# Substitutions in a minibinder against an Algoriphagus RelE/ParE family toxin

The target is a type II toxin-antitoxin system RelE/ParE family toxin from Algoriphagus.

Target sequence: MARKQIVWSNLASTELASILDFYTVRNNSSRYSLKLLDEIEKVVSALIDNEHLGRLATNKFTRILPFKYYLIFYEVNQHQIEIISIWDNRQNPERKKVH

Starting binder sequence: MLKELTFTLNDSEVKVIKEEENEGGFVWFEHFVFTDGDTELIIVAINVKTGEKFLLPFPDDEDYEYTEEEVEELFKQAEKLL

Folding the sequences together gives this model.
């Protein structure tokens, strides 16, 4: 059986690039942004064998995987796992309540 | 009813709350870490069918990573609730 492939939507790819650029500009260095990219790719690749790792959203087909400051939204179909979006969770009002 | 426990990690109090198993066999363990007036959330996810374990860490300083010993402790405490 062929394993499912990870596919990045245009939106998720753009959002990831913006996140990495933020750290590269802030730090005047790509060291952390490259480390973060590696970590995100690793956790996303883990979904190939662990598609239910993320919590199912209320729409019953999008899944949400929290990782560091981010929520990774993904969807699973027969042949692929599509990364739909990455949100910066630091602006989430629910996080402030946990403090 | 959720099962829970508390323990200390690096002088910080941690409260762990076990969630129900999902359809894929994953159980999430929410570790609420109380540090200097803040609360951070770390999720340990364990697949009870395969035994595979994941740490979904709340981000610290970009120069900080959990040590192997800290990760093992987070897993160990979650496993007490299985």
């Amino acid at each position: 059986m062929a394993r499912k492939q990870i596919v990045w939507s245009n939106l998720a790819s753009t959002e990831l690039a913006s996140i990495l650029d933020f750290y590269t500009v802030r730090n005047n260095s790509s060291r952390y942004s490259l480390k973060l990219l590696d970590e995100i790719e690793k956790v996303v690749s883990a979904l190939i064998d662990n598609e239910h790792l993320g919590r199912l959203a209320t729409n019953k087909f999008t899944r949400i995987l929290p990782f560091k400051y981010y929520l990774i939204f993904y969807e699973v179909n027969q042949h692929q796992i599509e990364i739909i979006s990455i949100w910066d969770n630091r602006q989430n009002p629910e996080r402030k309540k946990v403090h | 009813m959720l099962k829970e426990l508390t323990f200390t990690l690096n002088d910080s109090e941690v409260k762990v709350i076990k969630e129900e198993e999902n359809e894929g066999g994953f159980v999430w363990f929410e570790h609420f870490v109380f540090t200097d007036g803040d609360t951070e959330l770390i999720i340990v996810a364990i697949n009870v069918k395969t035994g595979e374990k994941f740490l979904l860490p709340f981000p610290d300083d970009e120069d900080y990573e959990y040590t192997e010993e800290e990760v093992e402790e987070l897993f160990k405490q979650a496993e007490k609730l299985l």

Nothing here was measured: the structures and all effects on binding are computed predictions.

## The binder's strands

The first trial puts glutamate in place of Ile43, a binder strand residue that just grazes the target's Pro66. Predicted affinity falls sharply, and the variant cannot be placed reliably on the target. A charge is probably costly in this nonpolar spot. The starting design remains the template, the best design so far, on which each trial is built.

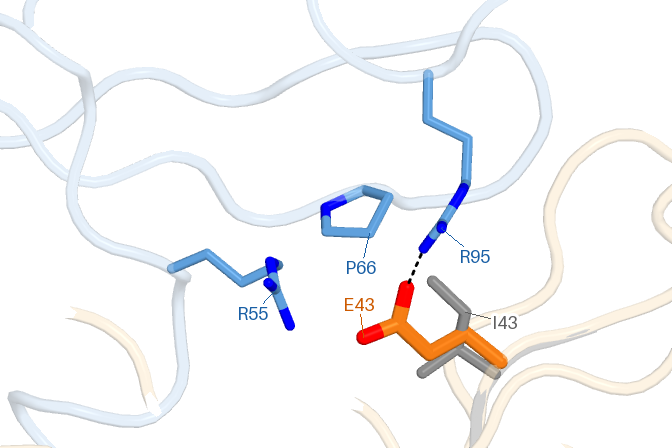
Glutamate (orange) in place of binder Ile43 (gray), with target Arg55, Pro66 and Arg95 in blue. Each close-up shows one of several predicted models, with close polar atoms joined by dashes; the text counts only contacts that most of the models share.

Next comes isoleucine in place of Phe54, whose ring lies against the target's Ala46, Asn50 and Leu53. The predicted effect is strongly negative, and the phenylalanine stays. No dependable bound arrangement emerges; presumably a smaller, branched side chain cannot cover the same patch, hydrophobic though it is.

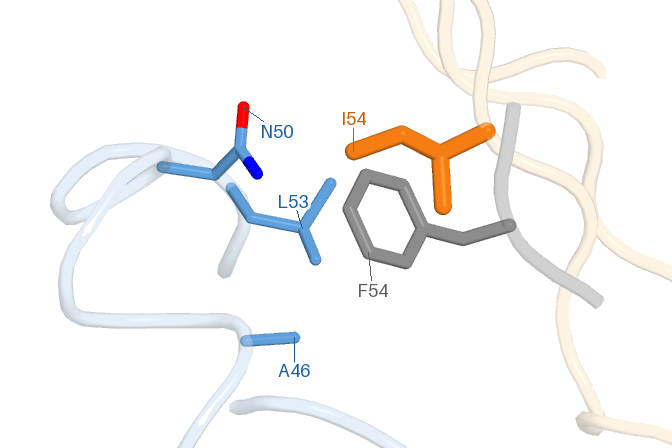
Isoleucine in place of binder Phe54, beside target Ala46, Asn50 and Leu53.

Serine in place of Asp38 alters a strand residue with no lasting target contact. This is predicted to impair binding severely and is dropped. The complex becomes uncertain, for reasons the contacts do not reveal.

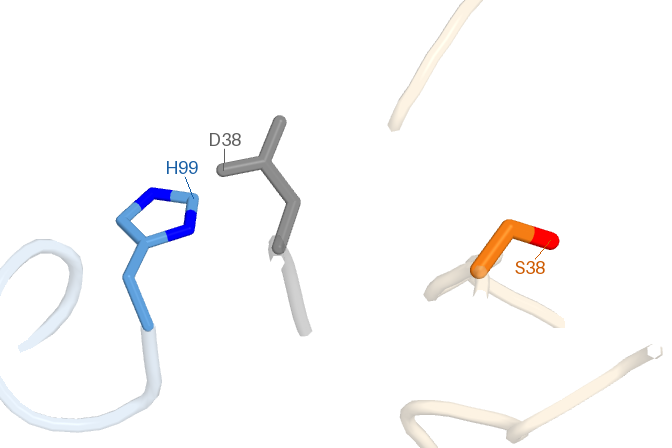
Serine in place of binder Asp38, overlaid on the earlier pose, with target His99.

## The loops flanking the sheet

Lysine in place of Glu62 reverses the charge of a binder loop residue that forms a salt bridge with the target's Arg26, hydrogen-bonds to its Asn27 and leans on its Tyr32. Predicted affinity falls, so the template is unchanged. The lysine has only a backbone hydrogen bond to target Tyr69, while binder Phe58 gains contact with target Pro66. These apparently do not repay the loss of an acid facing arginine.

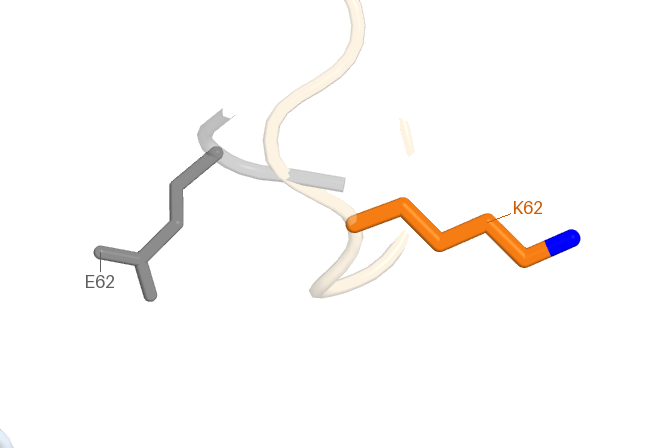
Lysine in place of binder Glu62, with the old binder overlaid on the new pose and no target residue near enough to draw.

In another loop, asparagine goes in place of Glu23, which rests on the target's His52 and pairs with its Arg63. Predicted affinity drops steeply, and the glutamate is retained. The asparagine holds no steady contact and the binder shifts, losing the hydrogen bonds from its Asn22 to the target's His52 backbone and from its Glu62 to target Asn27. The salt bridge may help position the whole binder.

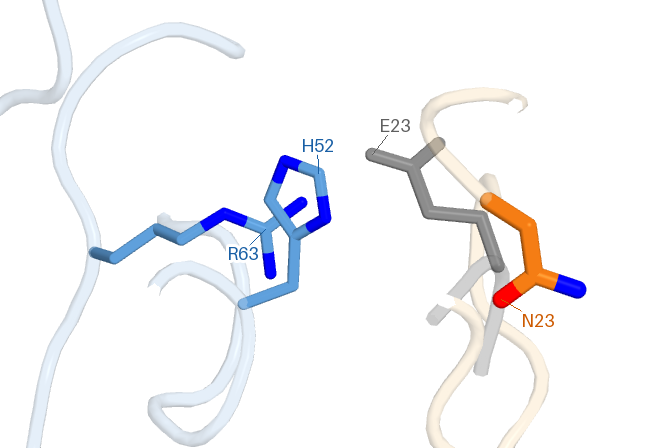
Asparagine in place of binder Glu23, near target His52 and Arg63.

Tyrosine in place of Pro59 changes a loop residue lying against the target's Tyr69. Predicted affinity rises, and this variant becomes the template. The tyrosine itself only brushes target Lys68, but binder Ile43 now settles against target Pro66, and binder Phe58 against target Pro66 and Leu71. The benefit looks indirect, perhaps because removing proline's backbone constraint lets nearby residues seat better.

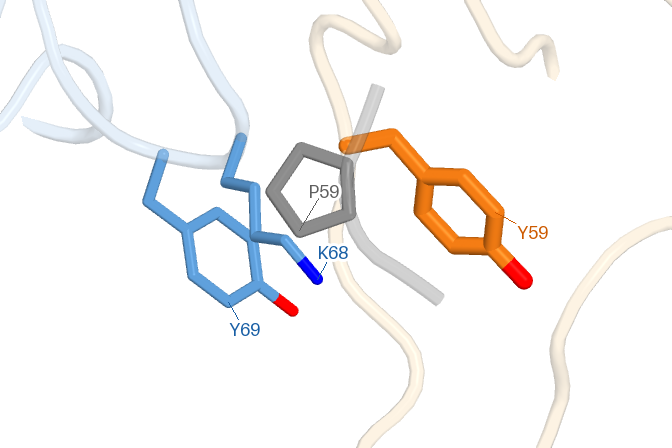
Tyrosine in place of binder Pro59, with target Lys68 and Tyr69.

## Facing the target's Val98, Arg55 and His52

On the Tyr59 template, tyrosine in place of Phe32 adds a hydroxyl to a binder strand residue without a persistent target contact. The predicted effect is large and negative, so it is not kept. The variant has no well-defined bound position. The contacts offer no explanation, though the hydroxyl might disturb the binder's own packing.

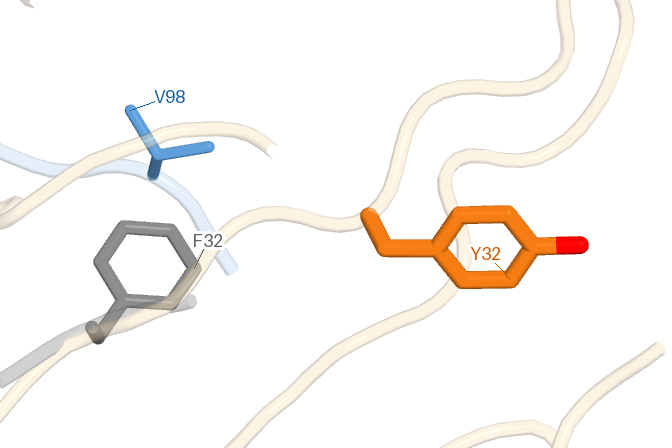
Tyrosine in place of binder Phe32, superposed on the earlier pose, with target Val98.

Aspartate in place of Glu30 shortens a side chain that formed a salt bridge with target Arg55 at the start but hardly reaches it in this template. Predicted affinity is about the same, and the template stands. The aspartate makes no regular contact, suggesting that the marginal one was worth little.

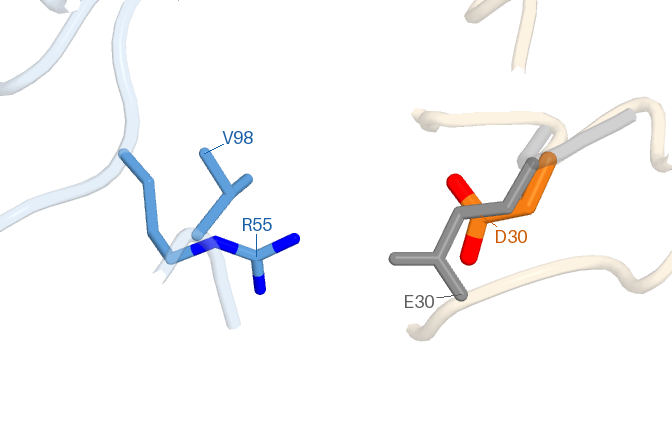
Aspartate in place of binder Glu30, with target Arg55 and Val98.

Tyrosine in place of Gly24 puts a ring at a loop position that only skims the target's His52. The substitution is predicted to impair binding and is set aside. The tyrosine does lie against His52, but binder Glu23 loses both that histidine and its salt bridge to target Arg63. The new contact seems to displace more valuable ones.

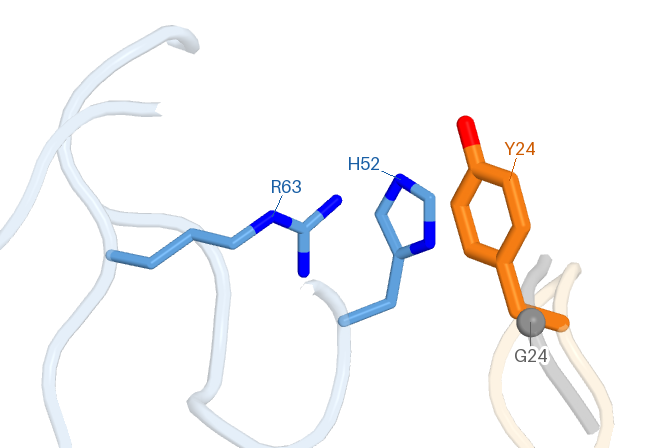
Tyrosine in place of binder Gly24, near target His52 and Arg63.

Glutamine in place of Glu30 removes the charge from that glancing contact with target Arg55. The predicted effect is neutral, and the template keeps glutamate. Glutamine touches the arginine just as lightly. Taken with the aspartate, this suggests that neither charge nor exact length matters much here.

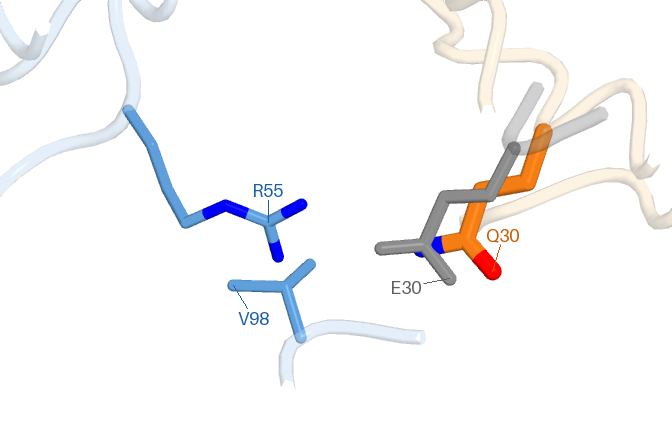
Glutamine in place of binder Glu30, with target Arg55 and Val98.

## Along the target's Leu65 to Tyr69

Tyrosine goes in place of Asp60, a well-connected binder loop residue. The aspartate lies against the target's Tyr32, Lys68 and Tyr69, with a hydrogen bond to the first, a salt bridge to the second and a backbone hydrogen bond to the third. Predicted affinity hardly moves, and the substitution is not adopted. The tyrosine keeps the backbone bond and rests on Lys68, hydrogen-bonding to it. Binder Tyr59 gains target Arg95, and binder Glu62 switches its hydrogen bond from target Asn27 to Tyr23. Gains and losses plausibly cancel.

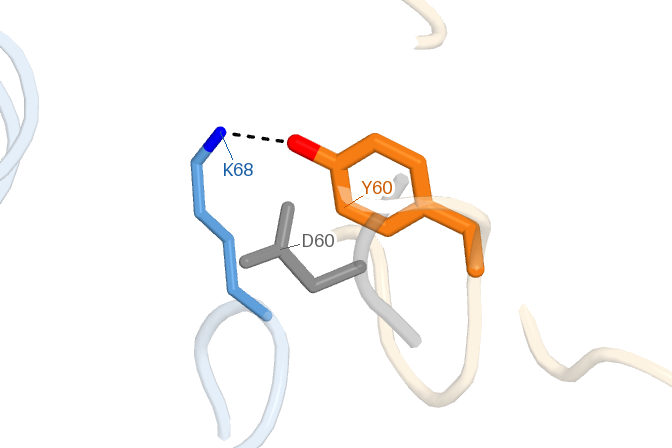
Tyrosine in place of binder Asp60, with the old binder overlaid on the new pose and target Lys68 drawn.

Asparagine in place of Leu56 makes a strand residue polar where it meets the target's Leu65. This is predicted to impair binding greatly, so the leucine stays. The binder no longer docks with any certainty. The side chains are similar in size, which points to lost hydrophobic character as the likely cause.

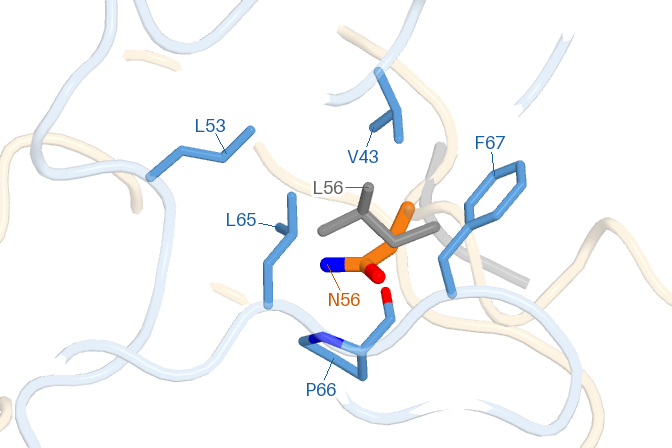
Asparagine in place of binder Leu56, overlaid on the earlier pose, with target Val43, Leu53, Leu65, Pro66 and Phe67.

Histidine in place of Phe58 changes a loop ring that contacts the target's Pro66, Lys68, Leu71 and Asn89. Predicted binding is essentially unchanged, and the template stays. Histidine keeps only Pro66, and binder Ile43 loses its packing against that proline. Why this costs so little is unclear, and it cautions against crediting those contacts with the earlier gain from Tyr59.

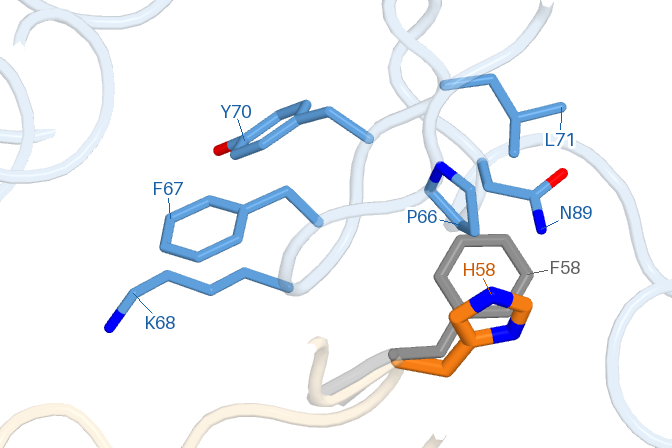
Histidine in place of binder Phe58, among target Pro66, Phe67, Lys68, Tyr70, Leu71 and Asn89.

## Around the target's Leu53 and Arg63

Leucine goes in place of Trp28, a strand residue that hydrogen-bonds to the backbone of target Leu53 and covers the target's Gly54, Arg55 and Pro66. The predicted effect is negative, and tryptophan is retained. Leucine reaches only Arg55, probably falling short because it has neither a broad ring nor a side-chain hydrogen-bond donor.

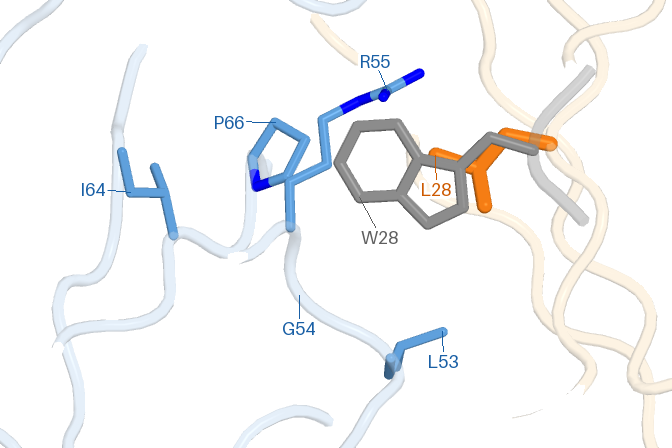
Leucine in place of binder Trp28, with target Leu53, Gly54, Arg55, Ile64 and Pro66.

Arginine in place of Glu23 reverses the charge that sits on target His52 and pairs with target Arg63. Predicted affinity falls a long way, and the variant is discarded. The new arginine lies against target Arg55, positive beside positive, and binder Asn22 again loses its bond to the His52 backbone. With both asparagine and arginine faring badly, the missing acid is the likeliest shared cause.

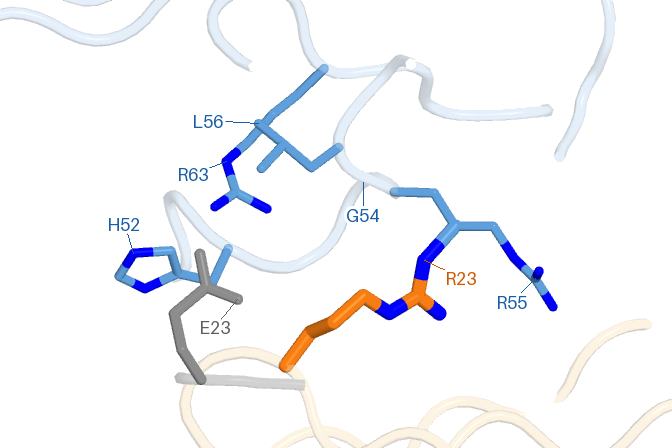
Arginine in place of binder Glu23, with target His52, Gly54, Arg55, Leu56 and Arg63.

## The strands opposite the target's Pro66 and Val98

Glycine goes in place of Pro57, which sits against the target's Phe67 and shares a main-chain hydrogen bond with its Lys68. The substitution is predicted to improve binding and joins Tyr59 in the template. Glycine makes only light contact with target Pro66 and Lys68, but binder Leu56 takes over the main-chain bond and meets Pro66, and binder Asn47 hydrogen-bonds to target Asn50. Binder Phe58 gives up target Pro66, Leu71 and Asn89. A freer backbone may let the strand align more comfortably with the target.

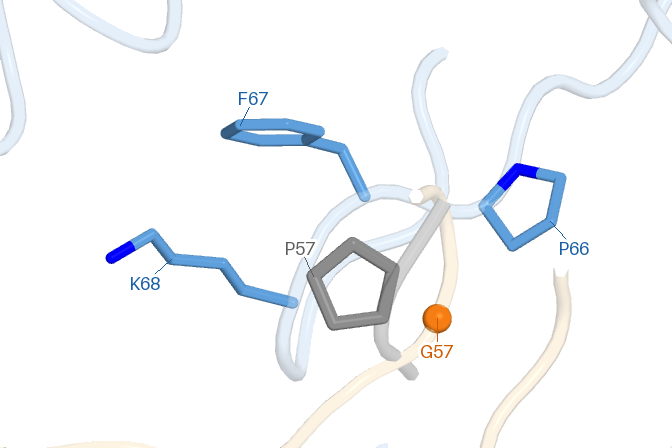
Glycine in place of binder Pro57, beside target Pro66, Phe67 and Lys68.

Glutamate in place of Thr39 charges a binder strand position that has no sustained target contact. Predicted affinity rises, and the glutamate is carried forward too. It merely grazes target Val98. Binder Phe58 regains target Pro66, Leu71 and Asn89 while leaving Lys68, binder Tyr59 leaves target Tyr69, and binder Asp60 is no longer close to the target's own Glu39. Repacking and reduced repulsion could contribute, but no direct contact accounts for the gain.

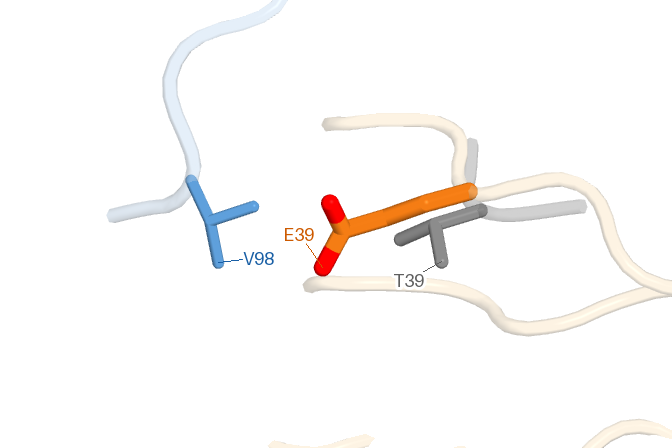
Glutamate in place of binder Thr39, near target Val98.

Tyrosine in place of Trp28 exchanges the ring that bonds to the target's Leu53 backbone and spans its Gly54, Arg55 and Pro66. Predicted affinity holds about level, and the template keeps tryptophan. Tyrosine preserves the hydrogen bond and the Arg55 and Pro66 contacts. Elsewhere, binder Glu30 pairs with target Arg55, and binder Phe58 and Tyr59 reverse the contact changes of the previous trial. Set beside leucine, this suggests that an aromatic ring bearing a donor is what suits the site.

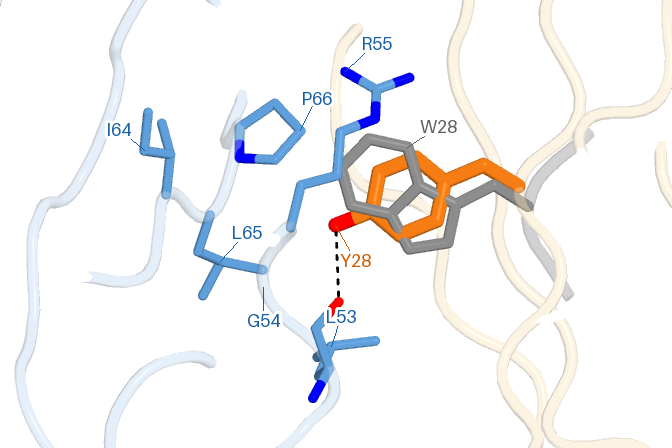
Tyrosine in place of binder Trp28, with target Leu53, Gly54, Arg55, Ile64, Leu65 and Pro66.

Arginine goes in place of Leu56, which now nestles against the target's Leu53, Leu65 and Pro66 and makes the main-chain bond to its Lys68. The predicted effect is heavily negative, and leucine remains. As with asparagine, no trustworthy complex results, consistent with a hydrophobic patch that rejects polar groups, charged or not.

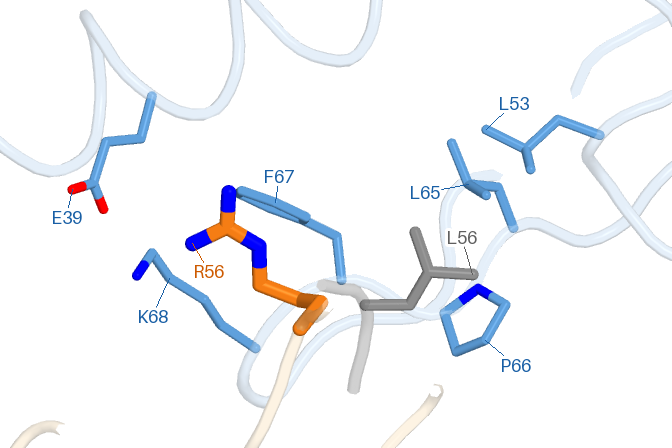
Arginine in place of binder Leu56, superposed on the earlier pose, with target Glu39, Leu53, Leu65, Pro66, Phe67 and Lys68.

## The whole interface

The best design carries glutamate in place of Thr39, glycine in place of Pro57 and tyrosine in place of Pro59. It is predicted to bind far better than the starting design, and its interface is modelled with confidence.

Final binder sequence: MLKELTFTLNDSEVKVIKEEENEGGFVWFEHFVFTDGDEELIIVAINVKTGEKFLLGFYDDEDYEYTEEEVEELFKQAEKLL

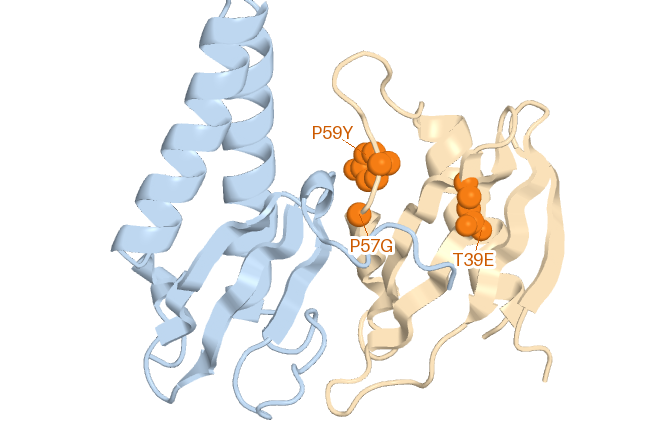
The final complex, with the target pale blue, the binder pale orange and the side chains that differ from the start as orange spheres.

The predictions favor a hydrophobic centre laid over the target's Leu53, Leu65 and Pro66. On the binder, that means phenylalanine at 54, a nonpolar residue such as leucine at 56, and an aromatic hydrogen-bond donor, tryptophan or tyrosine, at 28. Binder Phe26 also covers target Leu53, though it was never varied. On either side, the predictions favor acids facing arginines: binder Glu23 with target Arg63 above all, and binder Glu62 with target Arg26.

Near the target's Lys68, modelled binding is better with glycine at binder position 57 and tyrosine at 59 than with prolines. These, like glutamate at binder position 39, seem to act through other residues' contacts. Binder positions 30, 58 and 60 tolerate the substitutions tried.

The predictions argue against polar side chains at binder position 56, an acid at 43, smaller aliphatic replacements for the rings at 28 and 54, positive charges at 23 and 62, and a bulky ring at 24. They also favor keeping binder Asp38 and Phe32, the latter resting on target Val98 in the final complex. Neither had a steady target contact when tested, yet modest changes to each carried a large predicted cost.